The target is the Histidine kinase-, DNA gyrase B-, and HSP90-like ATPase family protein from Mycobacteriales.

Target sequence: MVSTDTEHDGGNQSVDIGALLRRRASDHVSMSLPGTPVPLARGVATELDAAVGNALDNVRLHAGPNARAYVLLEDMGDVVTVSVRDDGVGIAAGRLEEAASQGRLGVSKSIVGRLAALGGTAQLSTNTGEGTEWELTVPRREGPHE

Starting antibody Fv, heavy chain (HC) then light chain (LC), each numbered sequentially from its first residue: VH: QVQLVQSGAEVKKPGSSVKVSCKASGGRFSGFSVSWVRQAPGQGLEWMGWIASRYGLINYAQKFQGRVIITADESSNTAYMELNSLKSEDTAVYYCAKENNKLIFHAGLPTTEIDIIWGQGTMVTVSS VL: DIVLTQTPLSLPVSLGDQASISCRSSQSIQSSSGGNFLHWYLQKPGQSPKLLIYKVSNRRSGVPDRFSGSGSGTDFTLKISRVEAEDLGVYFCSQEESDNIYTFGAGTKLELK

Nothing here was measured in a lab: the structures, the contacts and the binding effects are all computational predictions.

## Trial 1: HC G31→I + Y55→L + D115→K, LC F37→L

For the HC G31→I + Y55→L + D115→K, LC F37→L variant, predicted affinity for the target fell far below that of the starting design, which stayed the incumbent. HC Y55 in CDR-H2 had hydrogen-bonded to the backbone of target D87 and packed against G88 and V89. Leucine kept a hydrophobic contact with V89 and added G129, but it has no polar group to replace that hydrogen bond. In CDR-L1, LC F37 had rested on target A93 and G94, and the smaller leucine only just reached G94. HC I31 and K115 made no lasting contact. The loss probably owes something to the missing polar group at 55, though four mutations moved together.

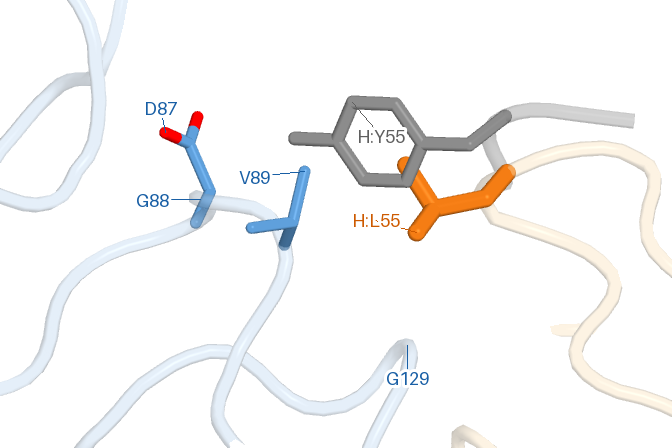
HC Y55→L, with the old side chain in gray, the new one in orange and target residues D87, G88, V89 and G129 in blue. Here and below, any dashes link polar atoms that lie close in one sampled model; the text counts only contacts that most of the models share.

## Trial 2: HC S30→Y + F32→L + N100→S + L103→F

Put simply, HC S30→Y + F32→L + N100→S + L103→F was predicted to make this binder stick to the target less tightly, so the incumbent stayed. HC S30 in CDR-H1 had hydrogen-bonded to target R85 and to the backbone of D86. Tyrosine gave those up and packed on Y70, R85 and D87 instead. In CDR-H3, L103 had sat among target L96, L105 and L124; phenylalanine kept L96, L124 and the backbone pairing with L124, but lost L105. F32 and N100 had been marginal contacts to begin with. The larger ring at 103 may suit that hydrophobic patch less well, but the contacts don't settle which mutation did the damage.

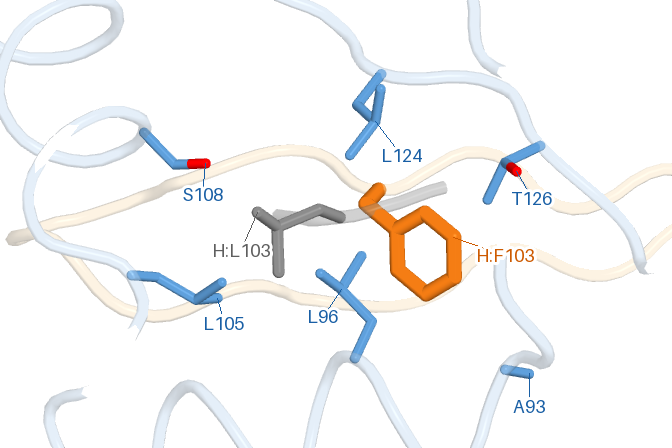
HC L103→F beside target residues A93, L96, L105, S108, L124 and T126.

## Trial 3: HC R28→V + W50→Y + L57→I + K102→F

The HC R28→V + W50→Y + L57→I + K102→F variant was predicted to bind the target far less avidly than the incumbent, and it was dropped. HC R28 in CDR-H1 had formed a salt bridge with target E133 and packed on L72. Valine carries no charge and was left with only a faint contact with R85. In CDR-H2, W50 had packed on target T128, while Y50 hydrogen-bonded to that residue's backbone. F102 in CDR-H3 actually gained packing, touching S125 as well as Q123, and I57 behaved much like L57. Losing a positive charge opposite an acidic residue is the likeliest contributor, though this trial doesn't isolate it.

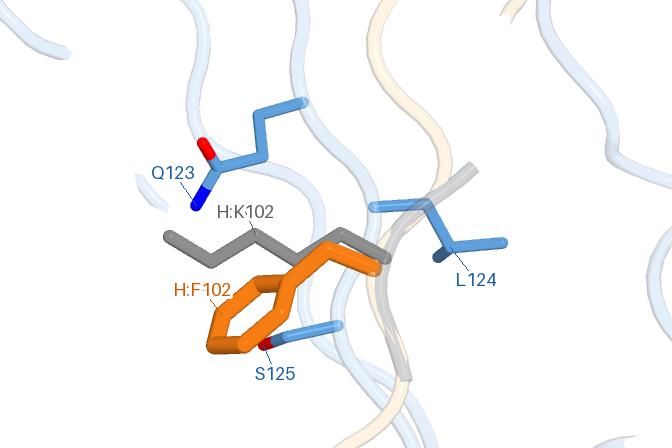
HC K102→F at target residues Q123, L124 and S125.

## Trial 4: HC W50→Y + Y55→K + N101→S + K102→S

According to the structural model, HC W50→Y + Y55→K + N101→S + K102→S decreased binding to the target, and the incumbent was kept. HC N101 in CDR-H3 had packed on target A93, hydrogen-bonded to N127 and paired backbone to backbone with T126. Serine held only the backbone pairing. K55 lost the hydrogen bond to the D87 backbone and packed on V89 and T128. Y50 again swapped packing on T128 for a hydrogen bond to its backbone. S102 did pick up a hydrogen bond to Q123. My inference is that serine is too short to do the work of asparagine at 101, but the other three mutations may share the blame.

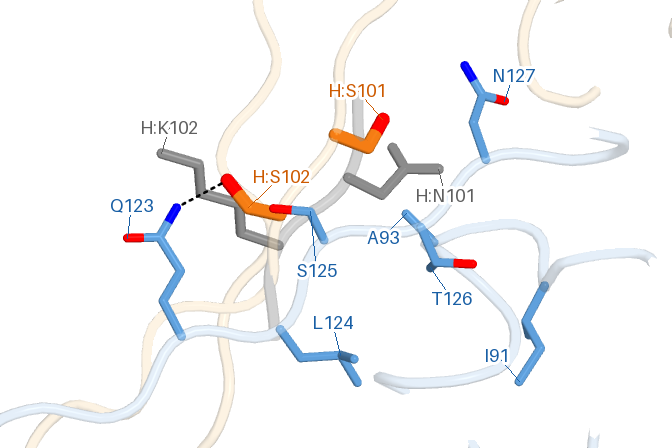
HC N101→S and K102→S, with target residues I91, A93, Q123, L124, S125, T126 and N127.

## Trial 5: HC F32→H + Y55→W

For the HC F32→H + Y55→W variant, affinity for the target was predicted to fall well below the incumbent's, so neither mutation was kept. F32 in CDR-H1 had only grazed target G129 and E130. Y55 was the more engaged residue, with its hydrogen bond to the D87 backbone and its packing on G88 and V89. The model could not place this variant on the target reliably, so there are no new contacts to read. Tryptophan is bulkier than tyrosine and may crowd the loop there, but that is a guess from size alone, and histidine at 32 changed at the same time.

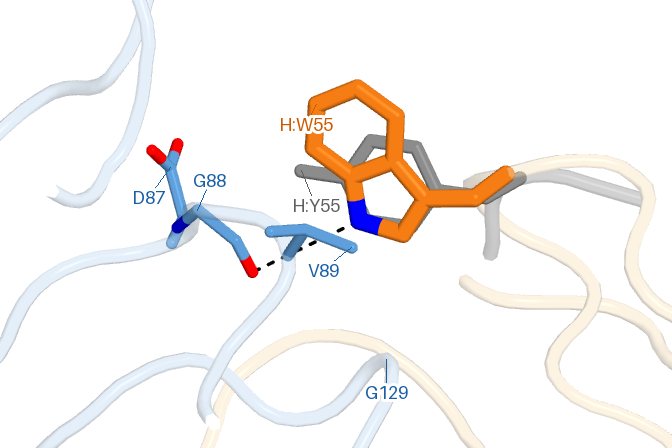
HC Y55→W near target residues D87, G88, V89 and G129.

## Trial 6: HC E99→W + P110→L

Put simply, HC E99→W + P110→L was predicted to make this binder stick to the target more tightly, and both mutations were carried forward into a new incumbent. Both sit in CDR-H3. E99 had contributed only a hydrogen bond from its own backbone to target N127; W99 laid its side chain on A93. P110 had packed on A100, and leucine kept just a trace of that contact. Nearby, F29 packed on target E130, S30 formed a backbone pairing with E130, and N101 shifted its hydrogen bond from N127 to the backbone of T126. A large hydrophobic side chain against an alanine is a sensible source of the gain, but P110→L was never separated from it.

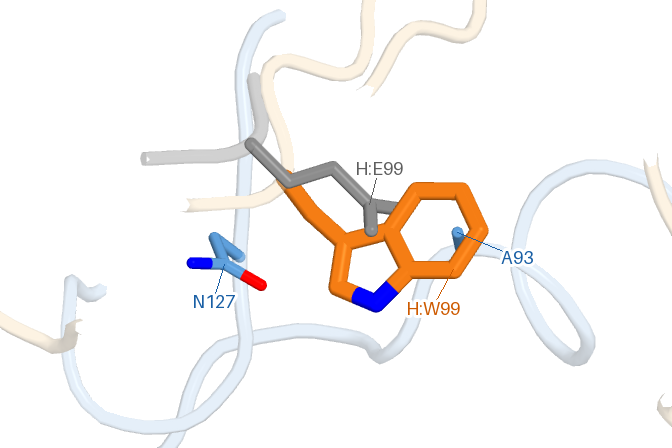
HC E99→W with target residues A93 and N127.

## Trial 7: HC R28→Y + F29→V + L103→N + F105→A

The HC R28→Y + F29→V + L103→N + F105→A variant was predicted to bind the target far less avidly than the incumbent, which stood. In the incumbent, R28 formed a salt bridge with target E133 and a hydrogen bond to S83, and F29 packed on E130. L103 sat on L96, A100 and L124, while F105 sat on V112, A122 and W134; both also paired through their backbones, with L124 and A122. The variant had no dependable predicted pose, so its contacts can't be compared. Polar N103 and tiny A105 would both be expected to weaken a hydrophobic contact, and R28→Y removed a charge as well.

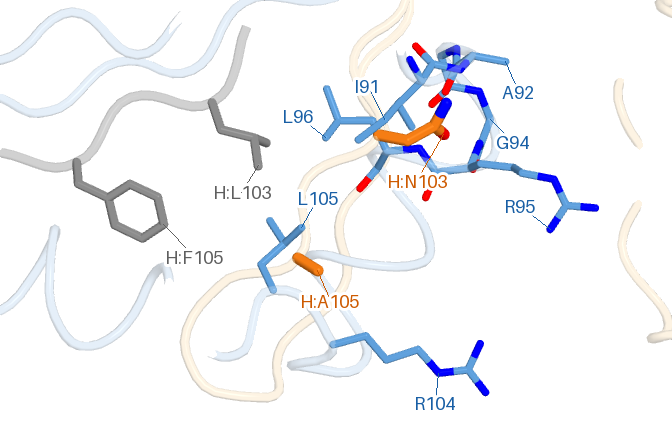
HC L103→N and F105→A, the variant laid onto the earlier design's pose, with target residues I91, A92, A93, G94, R95, L96, R104 and L105.

## Trial 8: HC F32→L, LC L38→F

According to the structural model, HC F32→L with LC L38→F left binding to the target about where it was, so the incumbent was retained without either mutation. F32 had brushed target G129 and E130, and L32 still brushed E130. LC residue 38 had no lasting target contact before or after. Other contacts did shuffle: HC H106 lost its hydrogen bonds to T121 and to the G120 backbone, while N101 gained packing on T126 and I114 gained packing on A93. Two positions that barely meet the target would be expected to matter little, which fits the level result.

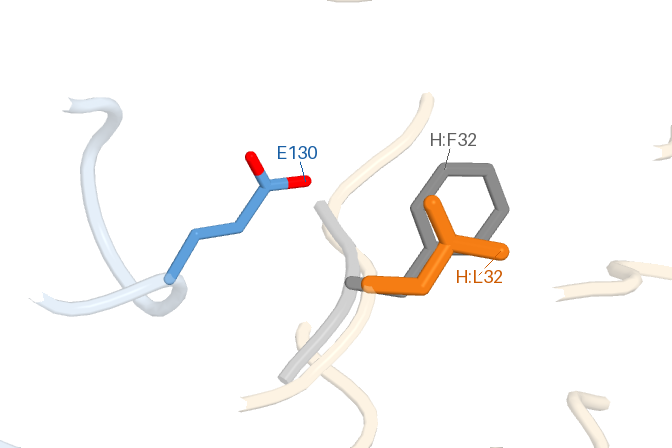
HC F32→L beside target residue E130.

## Trial 9: HC R28→W + S30→T + F32→Y + L103→F

For the HC R28→W + S30→T + F32→Y + L103→F variant, predicted affinity for the target dropped far below the incumbent's, and nothing was carried over. W28 packed broadly on target Y70, L72, S83 and R85, but the salt bridge with E133 was gone. T30 kept the hydrogen bond to the D86 backbone and lost the one to R85. F103 packed on L96, E97 and A100, no longer on L124, though the backbone pairing with L124 survived. Y32 was as peripheral as F32. The extra packing at 28 apparently did not make up for the lost charge, with the caveat that four mutations were in play.

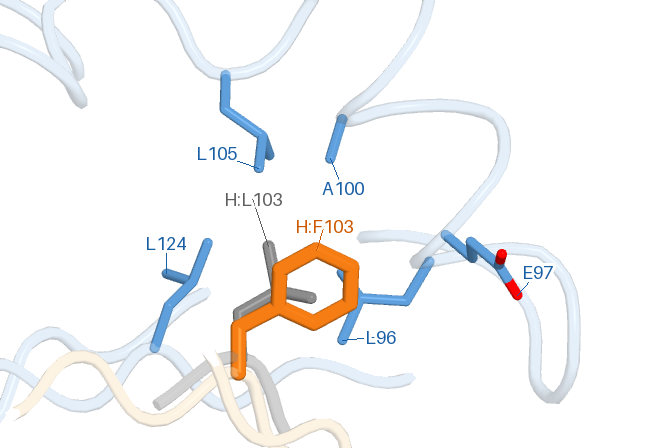
HC L103→F with target residues L96, E97, A100, L105 and L124.

## Trial 10: HC S33→Y + N101→L + H106→Q, LC S33→Y

Put simply, HC S33→Y + N101→L + H106→Q, LC S33→Y was predicted to make this binder stick to the target much less tightly, and the incumbent held. HC S33 had hydrogen-bonded to the T128 backbone and, through its own backbone, to E130. N101 had packed on A93 and hydrogen-bonded to the T126 backbone, and H106 had hydrogen-bonded to T121 and the G120 backbone. LC S33 had no steady contact. The prediction gave no trustworthy placement for the variant. Leucine can't replace asparagine's side-chain hydrogen bond, and tyrosine is far larger than serine, so either HC change could plausibly hurt.

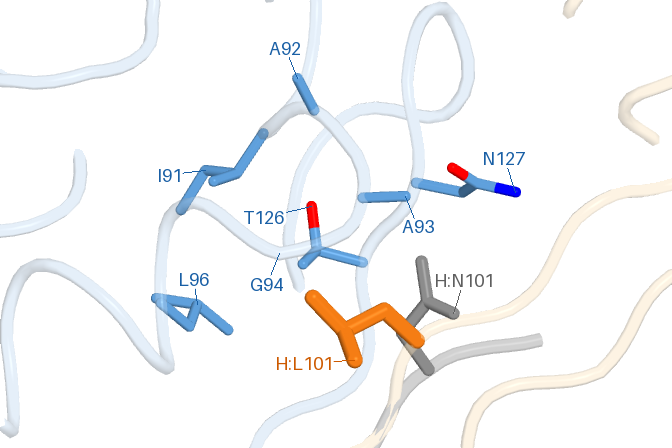
HC N101→L near target residues I91, A92, A93, G94, L96, T126 and N127.

## Trial 11: HC R28→N + G31→S

The HC R28→N + G31→S variant was predicted to bind the target far less avidly than the incumbent, so it was set aside. R28 had its salt bridge with target E133 and a hydrogen bond to S83. N28 was left with only weak touches on L72, S83, R85 and E133. S31 gained a hydrogen bond to the G129 backbone, yet F29 and S33 lost their packing on E130, and S30 lost its backbone pairing there. Asparagine is polar but uncharged, so the likely lesson is that polarity alone does not replace the positive charge, though G31→S was not tested apart from it.

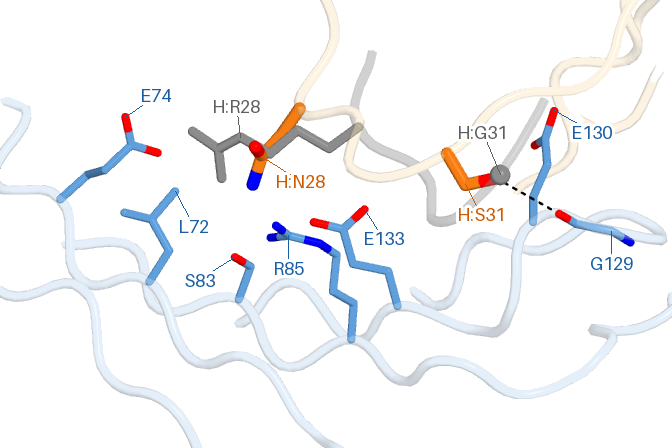
HC R28→N and G31→S, with target residues L72, E74, S83, R85, G129, E130 and E133.

## Trial 12: HC R28→P + F29→L + I114→G, LC K55→Y

According to the structural model, HC R28→P + F29→L + I114→G, LC K55→Y sharply decreased binding to the target, and the incumbent was unchanged. R28 and F29 had held E133 and E130 as before, and I114 in CDR-H3 had packed on target E97. LC K55 in CDR-L2 had formed a salt bridge with E97, hydrogen-bonded to the G94 backbone and packed on G94. No pose for the variant was firm enough to show what replaced these. Two positive charges facing acidic residues disappeared at once, which is a reasonable partial explanation.

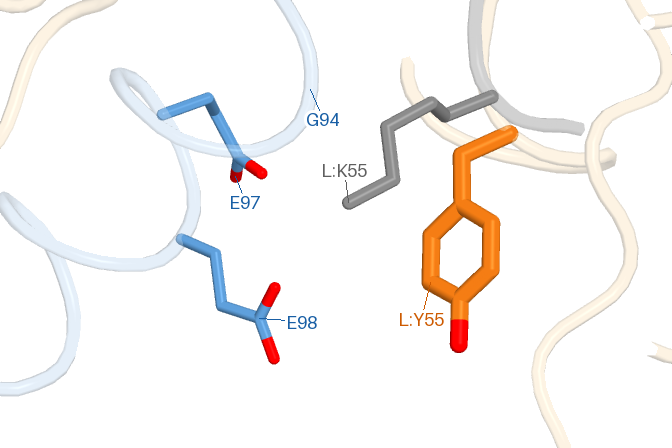
LC K55→Y, the variant laid onto the earlier design's pose, with target residues G94, E97 and E98.

## Trial 13: HC F32→L + Y55→H + G108→N + T112→V

For the HC F32→L + Y55→H + G108→N + T112→V variant, affinity for the target was predicted to rise above the incumbent's, and all four mutations were carried forward. Y55 had hydrogen-bonded to the backbones of target D87, G88 and V89. H55 kept only the one to G88, but still packed on G88, V89 and G129. N108 made a slight contact with A116, V112 made none, and L32 just touched E130. Histidine is smaller than tyrosine yet still aromatic and polar, which may suit this glycine-containing loop. The contact list alone doesn't explain the gain, since hydrogen bonds were lost here and at H106.

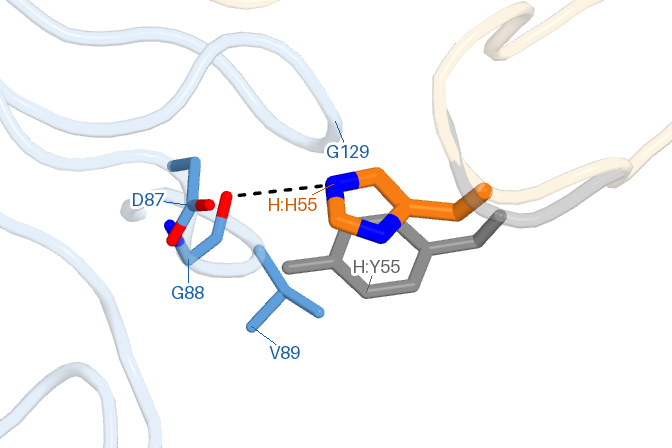
HC Y55→H at target residues D87, G88, V89 and G129.

## Trial 14: HC S30→M + N100→L, LC S33→G + F37→Y

Put simply, HC S30→M + N100→L, LC S33→G + F37→Y was predicted to make this binder stick to the target more tightly, and it became the new incumbent. S30 had hydrogen-bonded to target R85 and the D86 backbone and paired with E130. M30 traded all of that for packing on Y70, R85, D86 and D87. LC Y37 packed on G94, where F37 had lacked a steady contact in the incumbent. HC L100 and LC G33 made no lasting contact. A long, hydrophobic methionine can cover more surface than serine, which may account for part of the gain, with Y37 another candidate.

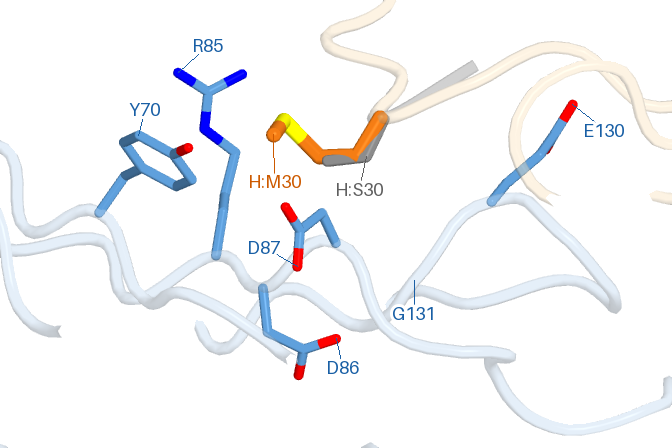
HC S30→M with target residues Y70, R85, D86, D87, E130 and G131.

## What this target wants from a binder

The Trial 14 variant was the overall best, predicted to bind far better than the starting design.

Final sequence: VH: QVQLVQSGAEVKKPGSSVKVSCKASGGRFMGLSVSWVRQAPGQGLEWMGWIASRHGLINYAQKFQGRVIITADESSNTAYMELNSLKSEDTAVYYCAKWLNKLIFHANLLTVEIDIIWGQGTMVTVSS VL: DIVLTQTPLSLPVSLGDQASISCRSSQSIQSSGGGNYLHWYLQKPGQSPKLLIYKVSNRRSGVPDRFSGSGSGTDFTLKISRVEAEDLGVYFCSQEESDNIYTFGAGTKLELK

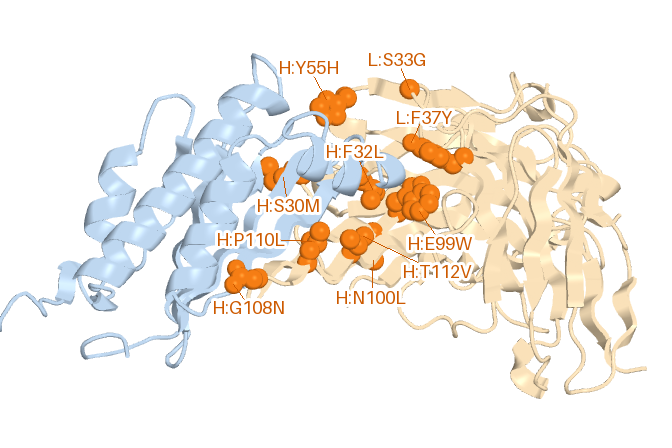
The whole final complex, target in pale blue and binder in pale orange, with the side chains that differ from the start as orange spheres.

The predictions favor a positive charge at HC 28, facing target E74, E133 and E135. Valine, tyrosine, tryptophan, asparagine and proline all appeared there in much weaker variants, though always with other mutations.

In CDR-H3, they favor hydrophobic side chains at 103 and 105, over target L96, A100, L124, V112, A122 and W134. Leucine looks best at 103: phenylalanine lost twice and asparagine once, always in company. Tryptophan at 99, on A93, came with a gain. Keep asparagine at 101, since serine and leucine both appeared in losing sets.

At HC 55, by the D87 to V89 loop, histidine did best and tyrosine was workable; leucine, lysine and tryptophan all sat in losing variants. At HC 30, methionine arrived with a gain, while tyrosine and threonine did not, so bulk alone isn't the answer. Tryptophan at HC 50 and serine at HC 33 are safer left alone.

On the light chain, lysine at 55 and an aromatic residue at 37 look sensible near G94, on thinner evidence. HC 32 seems tolerant of leucine.

Above all, avoid trading away positive charge near the target's acidic residues, or putting small or polar side chains into the hydrophobic CDR-H3 contact. Most mutations were tested in groups, so treat these as predicted preferences, not settled rules.